The target is ubiquitin from Sulfolobaceae.

Target sequence: MVKIVFEGPLSRQYGKSVEIYENSFYSIKAKLKDLGILNEKDEVKPGYIVLVGDKDIRLFTDDERVLFNNEIRVIPINHGG

Starting nanobody, numbered sequentially along the chain: QVQLQESGGGLVEAGGSLRLSCLGSGLDFEYATMGWFRQAPGKEREFVASIISILGITNYADSVKGRFTISRDNAKNTVYLQMSSLKPEDTAVYYCAGVTDTRGLVWGQGTQVTVSS

This is the structural model for those sequences.
Amino acid sequence: MVKIVFEGPLSRQYGKSVEIYENSFYSIKAKLKDLGILNEKDEVKPGYIVLVGDKDIRLFTDDERVLFNNEIRVIPINHGG
Amino acid sequence: QVQLQESGGGLVEAGGSLRLSCLGSGLDFEYATMGWFRQAPGKEREFVASIISILGITNYADSVKGRFTISRDNAKNTVYLQMSSLKPEDTAVYYCAGVTDTRGLVWGQGTQVTVSS
């Protein structure tokens, strides 16, 4: 089971968290895409930071096996442009 | 064009210290996630440390916690890796990496760190 936690204003929109019973990189990305956090190319959309634990998900390489610690944090940021 | 340039590598005895620097050009450091990775001969590149500037969040691989510290100086567009209590197992090429909303993951060329016993 993996927990996705929504921080700041996102918690009002999605609730504080959602749970996913499948612990796979594919299922987590599919959920984030369904929520509008990832685009159709599985890239994090501008205005969000997505953490696996305290590590930015964008730092995971194709060759890295990702072991999720049951918590993914979605954090809105106001970057502007 | 975003470019990352590492420096500060070298030969050091076990128990010693080094500070690596990574100078970024064309990268908005305030909004970047910066990190350090390393690759020993015959092994896969592995994560060492990261810092998310706008959130102030740091993260470390278990093997370096308590010994390495990542920090940044946004005025100098530089991220640092302070390495202490170095072990022969820390011998590797160390790579700086950076990513922003508008850029994909960018890598430096690497700097060699060799820890002798």
């Amino acid at each position: 089971m993996v927990k996705i936690v929504f921080e700041g204003p996102l918690s009002r929109q999605y609730g504080k968290s959602v749970e996913i019973y499948e612990n796979s990189f594919y299922s987590i990305k599919a959920k984030l895409k369904d929520l509008g956090i990832l685009n159709e190319k599985d890239e994090v959309k501008p205005g969000y930071i997505v953490l696996v634990g305290d590590k930015d998900i964008r730092l995971f390489t194709d060759d890295e096996r990702v072991l999720f610690n049951n918590e993914i944090r979605v954090i809105p940021i106001n970057h502007g442009g | 064009q975003v470019q990352l340039q590492e420096s500060g590598g070298g030969l050091v005895e076990a128990g010693g210290s080094l500070r690596l620097s990574c100078l970024g050009s064309g990268l908005d450091f305030e909004y970047a996630t910066m990190g350090w990775f390393r690759q020993a001969p015959g092994k896969e590149r592995e994560f060492v440390a990261s810092i998310i500037s706008i959130l102030g969040i740091t993260n470390y691989a278990d093997s370096v916690k308590g010994r390495f510290t990542i920090s940044r100086d946004n005025a100098k567009n530089t991220v640092y890796l302070q390495m202490s209590s170095l072990k022969p197992e820390d011998t590797a090429v160390y790579y700086c990496a950076g990513v922003t909303d508008t850029r994909g993951l960018v890598w430096g060329q690497g700097t060699q760190v060799t820890v002798s016993s």

Every structure and binding outcome here comes from computer prediction, and none has been measured.

Problem: The starting nanobody is the first template, and it receives Ile52Thr and Ser53Pro in CDR2 and Thr102Tyr in CDR3. Only Ile52 has a steady contact, with target Ile49. What happens?

Solution: The mutations are predicted to destabilize the complex severely, and the template stays. No reliable pose emerges. Polar threonine may suit Ile49 poorly, but proline could also distort the loop.

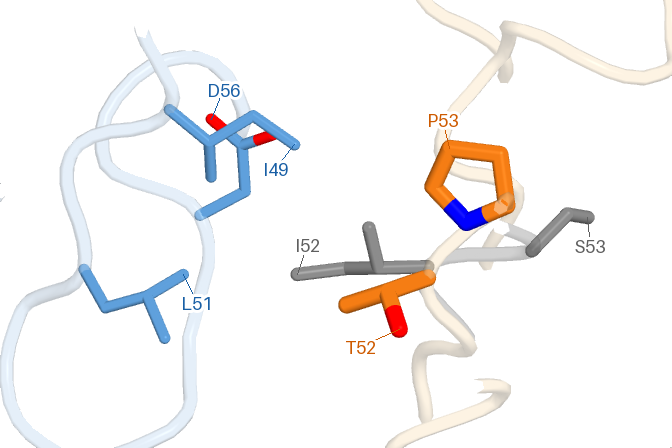
Ile52Thr and Ser53Pro on the template's pose near target Ile49, with old side chains gray, new ones orange and target residues blue. Throughout, dashed lines are the polar contacts of just the one model drawn; the description keeps to bonds found in a majority of the models.

Problem: This round combines Ile52Thr with Val99Leu and Thr100Gln in CDR3. Val99 rests against target Arg58, and Thr100 has a backbone hydrogen bond to it. How does the variant fare?

Solution: A large destabilization is predicted, with no dependable binding geometry. Longer side chains may crowd Arg58, though Thr52, shared with the previous round, is also suspect.

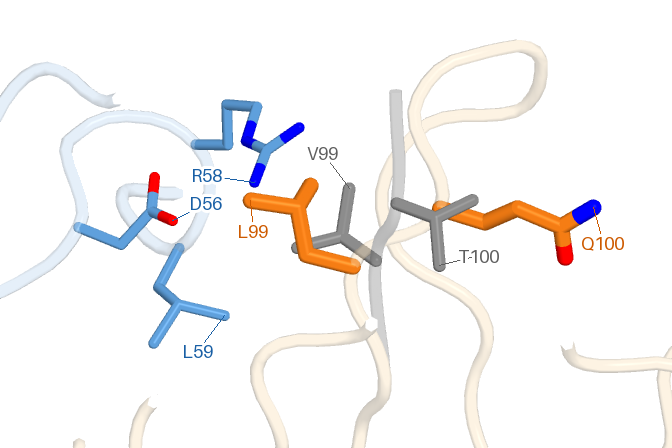
Val99Leu and Thr100Gln on the template's pose near target Arg58.

Problem: Consider Ile52Val, Thr58Asp and Val99Glu. Ile52 meets target Ile49, CDR2's Thr58 grazes target Asp54, and Val99 meets target Arg58. What follows?

Solution: The modelled complex is far less stable, and its pose uncertain. Glu99 could in principle pair with Arg58, but Asp58 may repel target Asp54, and valine offers Ile49 less surface.

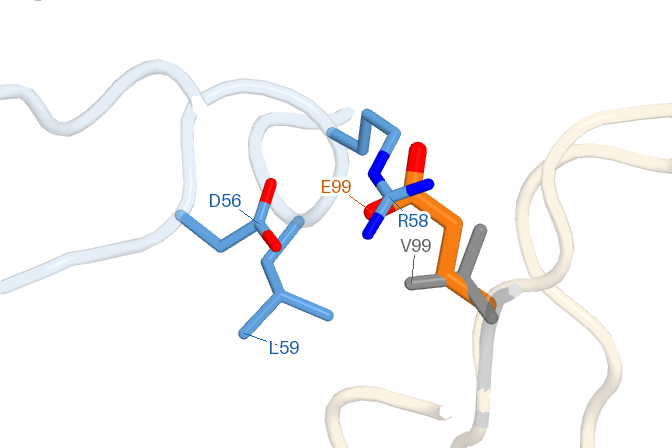
Val99Glu on the template's pose near target Asp56, Arg58 and Leu59.

Problem: Next come Asp28His in CDR1, Ile52Phe and Ile57Leu. Asp28 has no steady partner, while in CDR2 Ile52 touches target Ile49 and Ile57 target Asp54. What is the effect?

Solution: Together they are predicted to destabilize the complex greatly, leaving no trustworthy pose. Phenylalanine keeps position 52 hydrophobic, so shape may matter there too, although its effect is not isolated.

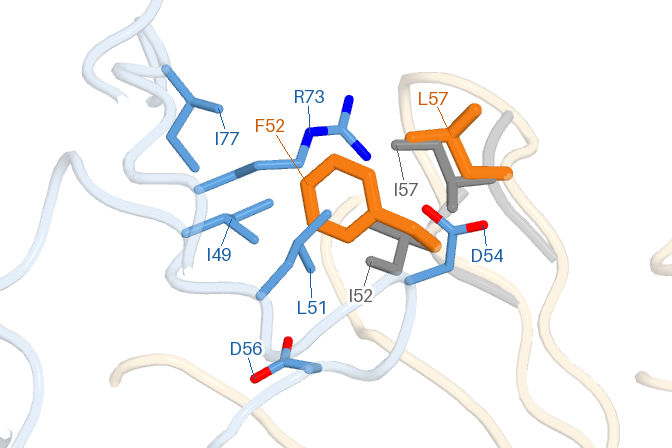
Ile52Phe and Ile57Leu on the template's pose near target Ile49 and Asp54.

Problem: The mutations are Ile54Val in CDR2 and Asp101Tyr and Gly104Pro in CDR3. Ile54 brushes target Ile49 and Ile77, Asp101 touches target Pro46 and hydrogen-bonds to the Gly47 backbone, and Gly104 has no steady contact. What changes?

Solution: This set is predicted to stabilize the complex and becomes the template. Tyr101 lies against target Val44, Lys45, Pro46 and Ile77 and hydrogen-bonds to the Tyr48 backbone. Val54 settles onto Ile49 and Ile77, while Pro104 stays clear. Binder Thr33 gains a hydrogen bond to target Arg58, though binder Phe37 and Ile57 lose packing. Broader nonpolar coverage plausibly explains the gain, but no mutation can be credited alone.

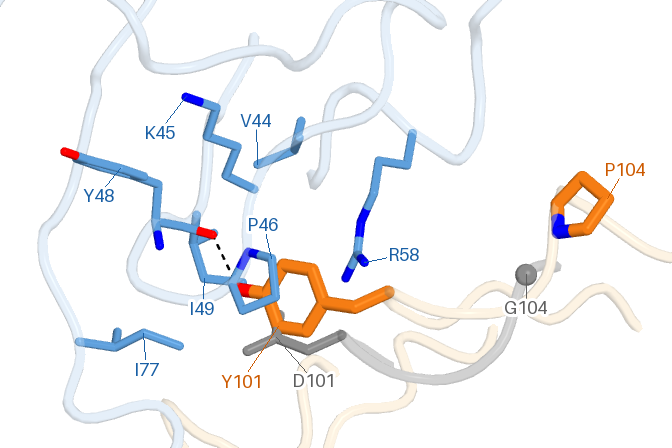
Asp101Tyr and Gly104Pro with target Val44, Lys45, Pro46, Tyr48 and Ile77.

Problem: Thr100 now only skims target Arg58. What does Thr100Ser do by itself?

Solution: Losing one methyl group is predicted to stabilize the complex, so Ser100 is carried forward. It touches Arg58 just as lightly, and the contacts do not explain the gain.

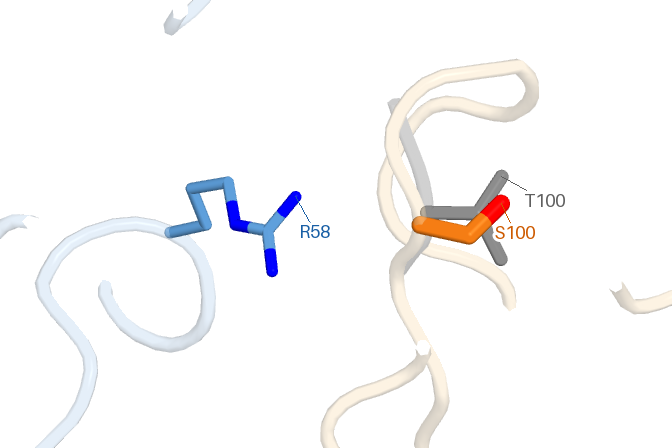
Thr100Ser beside target Arg58.

Problem: Take Tyr31Gln and Thr33Asp in CDR1, with Ile57Phe. Tyr31 covers target Ile77 and His79 and hydrogen-bonds to the backbone of Asn78 and Gly80. Thr33 hydrogen-bonds to target Asp56 and touches Leu59, while Ile57 grazes target Asp54. What results?

Solution: Predicted stability falls sharply, and no credible pose remains. Asp33 would face the like charge of Asp56, and Gln31 lacks an aromatic ring. Either could be costly.

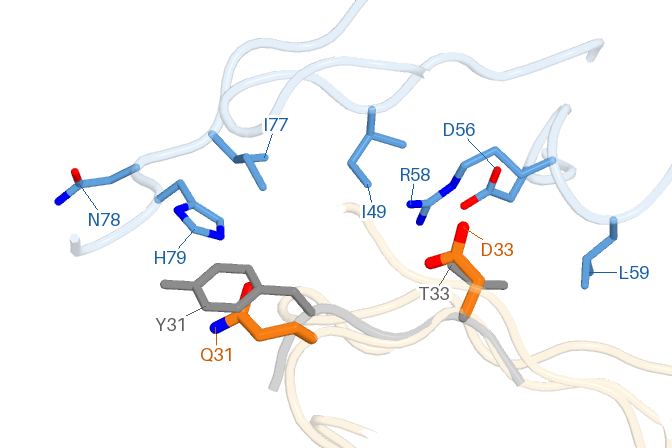
Thr33Asp and Tyr31Gln on the template's pose near target Asp56, Ile77 and His79.

Problem: This round brings Ile57Arg and Asn59Ser in CDR2 and Arg103Gln in CDR3. Ile57 grazes target Asp54, Asn59 hydrogen-bonds to that residue's backbone and touches it and Lys55, and Arg103 has no steady partner. How does the complex respond?

Solution: The prediction is a more stable complex, and all three enter the template. Ser59 hydrogen-bonds to Asp54 and nestles against it. Arg57 lightly touches target Glu7, Leu51 and Ile75, and Gln103 makes no steady contact. A small hydroxyl may suit the aspartate, though the credit cannot be divided.

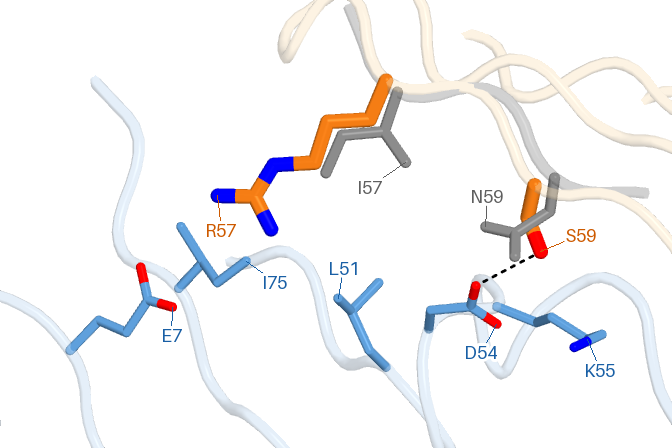
Asn59Ser and Ile57Arg with target Glu7, Leu51, Asp54, Lys55 and Ile75.

Problem: Thr33 hydrogen-bonds to target Asp56, binder Ser50 brushes target Leu59, and Ile52 now meets both target Ile49 and Asp56. What do Thr33Ala, Ser50Lys and Ile52Val do?

Solution: They are predicted to destabilize the complex heavily, and the binder cannot be placed reliably. Alanine cannot make Thr33's side-chain hydrogen bond, valine shortens a contact residue, and lysine may not fit beside Leu59.

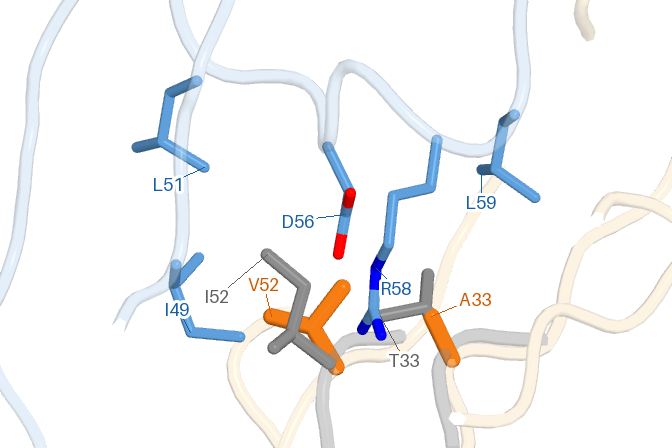
Thr33Ala and Ile52Val on the template's pose near target Ile49, Asp56 and Leu59.

Problem: Ser50Tyr accompanies Tyr101Phe and, in CDR3, Leu105Tyr. Ser50 brushes target Leu59, and Leu105 leans on it. Tyr101 spans target Val44 to Pro46, Ile77 and His79 and bonds to the Tyr48 backbone. What is the outcome?

Solution: A major loss of stability is predicted, without a convincing pose. Phe101 lacks tyrosine's hydrogen-bonding hydroxyl, but two new rings crowding Leu59 are an equally plausible cause.

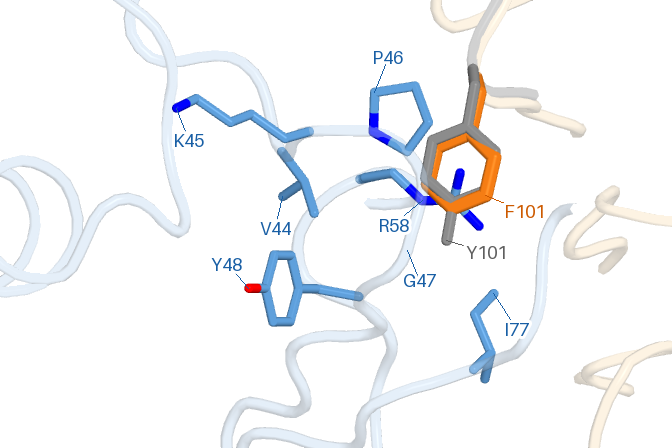
Tyr101Phe near target Val44, Lys45, Pro46, Tyr48 and Ile77.

Problem: Now try Tyr31Arg, Ile52Val and Ser59Gly. Tyr31 engages the target's tail from Ile77 to Gly80, Ile52 meets target Ile49 and Asp56, and Ser59 bonds to target Asp54. What happens?

Solution: The complex is predicted to be strongly destabilized. Arg31 has no steady contact, Val52 keeps only Ile49, and Gly59 hardly reaches Asp54. Binder Tyr101 also loses target His79. Arg57 gains packing on target Leu51, which apparently cannot offset these losses.

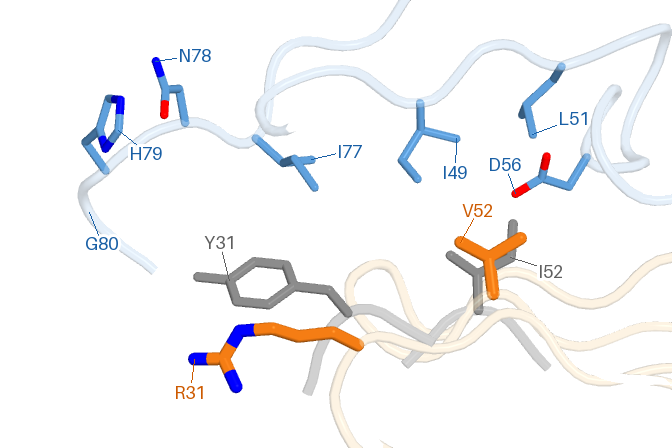
Tyr31Arg and Ile52Val with target Ile49, Asp56 and Ile77 to Gly80.

Problem: In CDR2, Val54 touches target Ile49 and Ile77, and Leu55 touches Ile49 and Ile75. Tyr101 covers the target's Pro46 loop. How do Val54Phe, Leu55Phe and Tyr101Met fare?

Solution: Destabilization is predicted. Both phenylalanines touch Ile77 but leave Ile49, suggesting that the rings fit this patch less well. Met101 keeps only Pro46 and Ile77, with no hydrogen bond. Binder Arg57 also approaches the like charge of target Arg73.

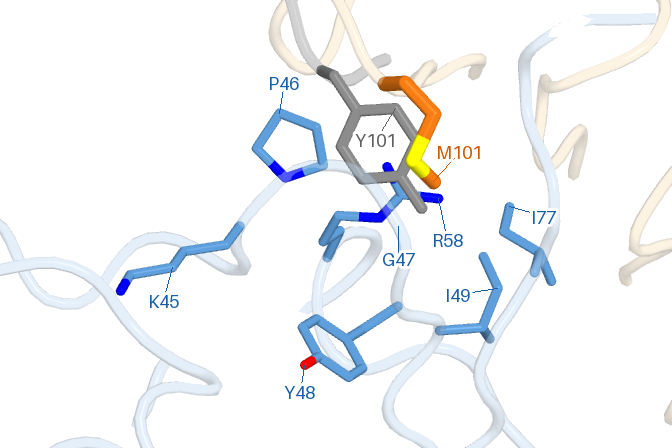
Tyr101Met near target Pro46, Tyr48 and Ile77.

Problem: Suppose Val54Asp, Ser59Lys and Tyr101Asn are made. Val54 sits on target Ile49 and Ile77, Ser59 bonds to target Asp54, and Tyr101 covers the Pro46 loop. What follows?

Solution: The computed complex is much less stable, with no well-defined pose. A charge against two isoleucines is probably unfavorable, and asparagine cannot cover as much surface as tyrosine.

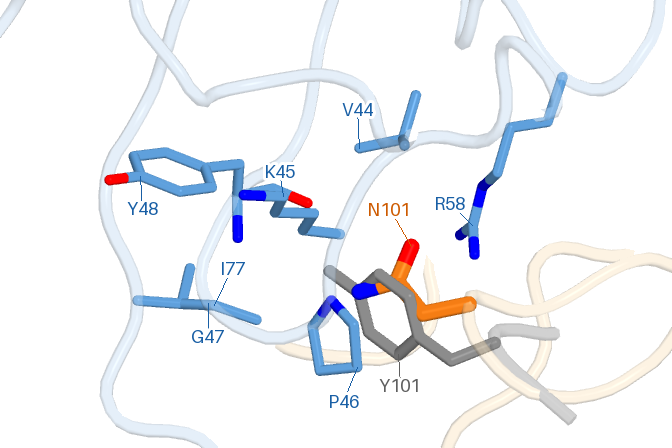
Tyr101Asn on the template's pose near target Val44 to Tyr48 and Ile77.

Problem: Val54Ala and Leu55Phe alter residues on the target's Ile49, Ile75 and Ile77 patch, while Tyr101Pro alters the one on its Pro46 loop. What is the effect?

Solution: These mutations are predicted to destabilize the complex substantially. Ala54 loses steady contact, and Pro101 retains only Pro46 and Ile77. Phe55 keeps Ile49 and Ile75 this time, so the two smaller side chains are likelier causes. Binder Leu105 also leaves target Leu59, and Arg57 again nears target Arg73.

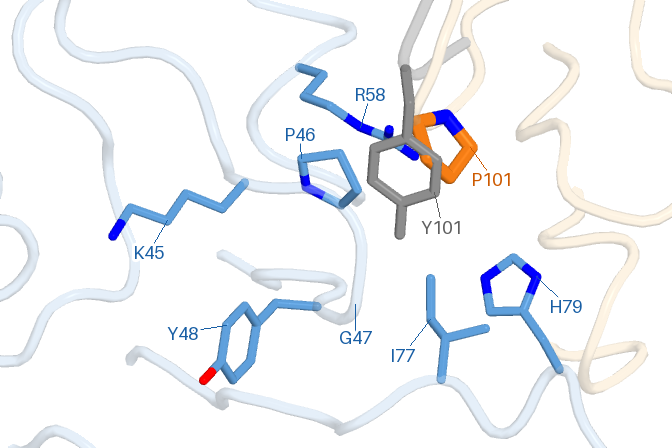
Tyr101Pro near target Pro46, Tyr48, Ile77 and His79.

Problem: Leu105 rests on Leu59 in a target helix. What does Leu105Ile do alone?

Solution: Predicted stability is essentially unchanged, and the template keeps leucine. Ile105 makes the same contact, suggesting that either branching pattern serves here.

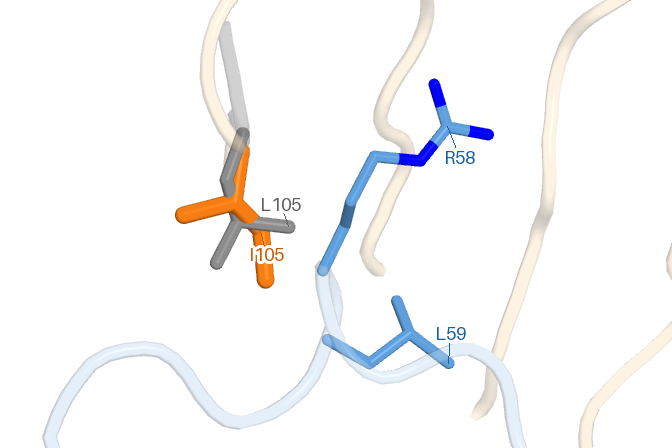
Leu105Ile beside target Arg58 and Leu59.

Problem: Ile52 lies against target Ile49 and Asp56. What does Ile52His do alone?

Solution: This single mutation is predicted to destabilize the complex drastically, and no reliable pose survives. A flat, polar ring probably cannot reproduce isoleucine's fit against Ile49. Position 52 therefore matters in its own right, consistent with the earlier combinations that changed it.

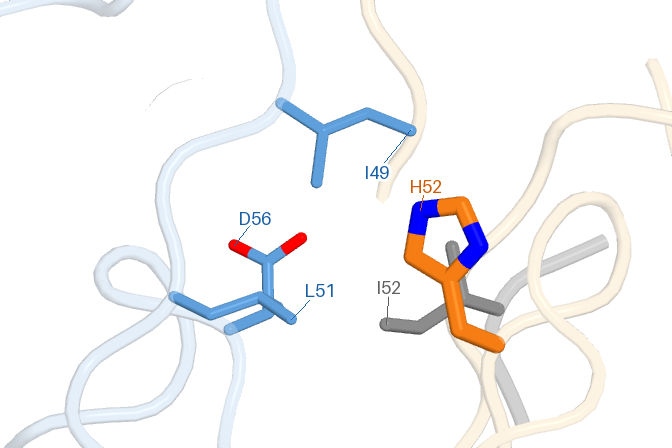
Ile52His on the template's pose near target Ile49, Leu51 and Asp56.

Problem: Ser53Pro joins Val54Ile and Tyr101Asp, which restore two starting residues. Ser53 has no steady contact, Val54 touches target Ile49 and Ile77, and Tyr101 covers the Pro46 loop. What results?

Solution: The variant is predicted to destabilize the complex. Pro53 reaches Ile49, but Ile54 loses steady contact. Asp101 touches Pro46, bonds to the Gly47 backbone and forms a salt bridge with target Arg58. Binder Phe37 and Phe47 leave target Phe60. The new charge pair seemingly cannot repay the lost packing.

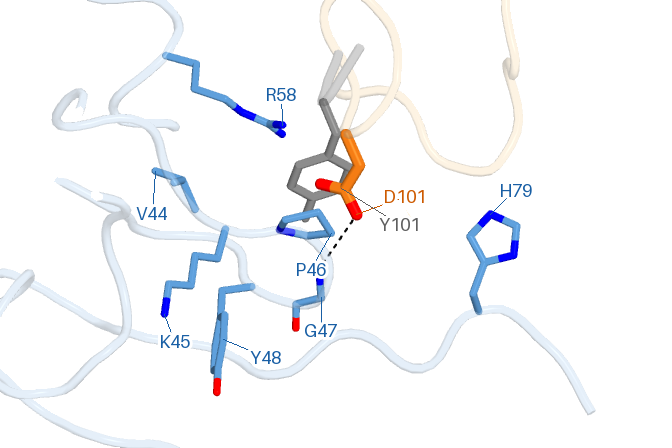
Tyr101Asp with target Pro46, Gly47 and Arg58.

Problem: Tyr31 engages the target's tail, Leu55 touches target Ile49 and Ile75, and Ser100 skims target Arg58. How do Tyr31Phe, Leu55Pro and Ser100Ala fare?

Solution: Modelled stability declines. Phe31 keeps only His79 and loses both backbone hydrogen bonds, presumably for want of a hydroxyl. Pro55 has no steady contact and neighboring Val54 also lets go, so proline may reshape CDR2. Ala100 still skims Arg58.

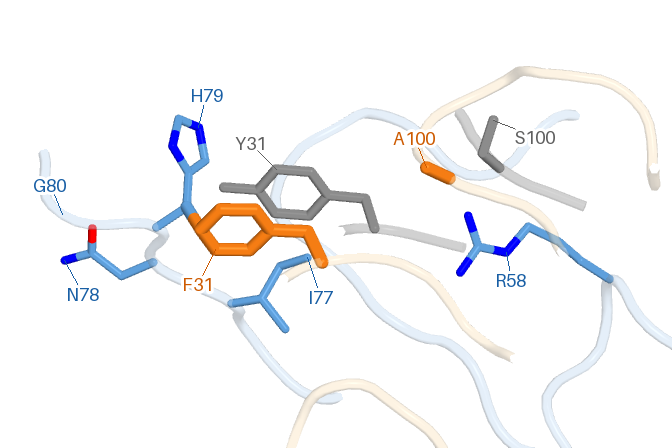
Tyr31Phe and Ser100Ala with target Arg58 and Ile77 to Gly80.

Problem: Ser59 hydrogen-bonds to target Asp54 and sits against it. What does Ser59Lys do alone?

Solution: It is predicted to destabilize the complex greatly. Lys59 touches target Asp54 and Lys55, but hydrogen-bonds to the Gly53 backbone instead. The long side chain probably overshoots the aspartate and brings positive charge near Lys55.

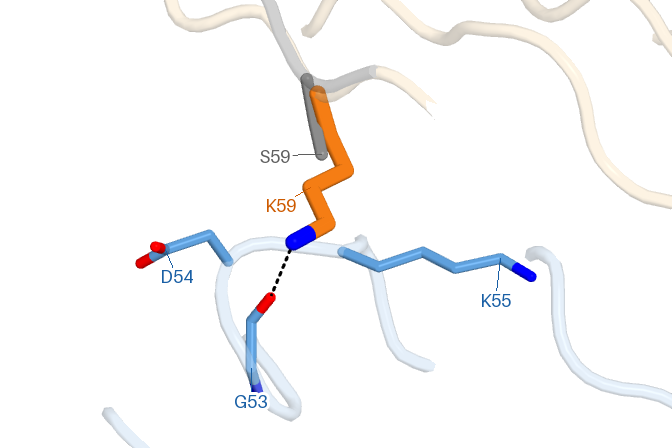
Ser59Lys with target Gly53, Asp54 and Lys55.

The best design carries Ile54Val, Ile57Arg, Asn59Ser, Thr100Ser, Asp101Tyr, Arg103Gln and Gly104Pro. Its complex is predicted to be far more stable than the starting one, with moderate confidence in the interface.

Final sequence: QVQLQESGGGLVEAGGSLRLSCLGSGLDFEYATMGWFRQAPGKEREFVASIISVLGRTSYADSVKGRFTISRDNAKNTVYLQMSSLKPEDTAVYYCAGVSYTQPLVWGQGTQVTVSS

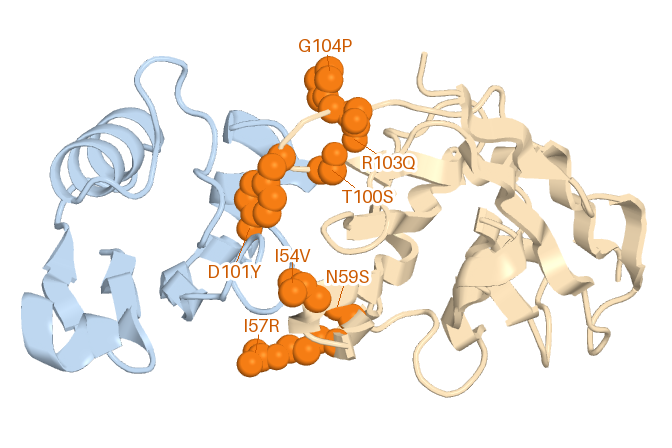
The final complex, with the target pale blue, the binder pale orange and side chains that differ from the start as orange spheres.

The predictions favor branched aliphatic side chains, the binder's Ile52, Val54 and Leu55, over target Ile49, Ile75 and Ile77. They favor tyrosines at binder positions 31 and 101, combining packing with hydrogen bonds to the backbone of the target's tail and Tyr48. Small hydroxyl residues, Thr33 and Ser59, suit target Asp56 and Asp54. Serine edges out threonine at binder position 100, and leucine or isoleucine at 105 covers target Leu59. Binder Val99 on target Arg58, and framework Phe37 and Phe47 on target Phe60, complete the interface.

The clearest mutations to avoid are Ile52His and Ser59Lys, each tested alone. Evidence from combinations also argues against other replacements of Ile52, loss of either tyrosine, acids at binder positions 33 or 54, and bulky residues at 50.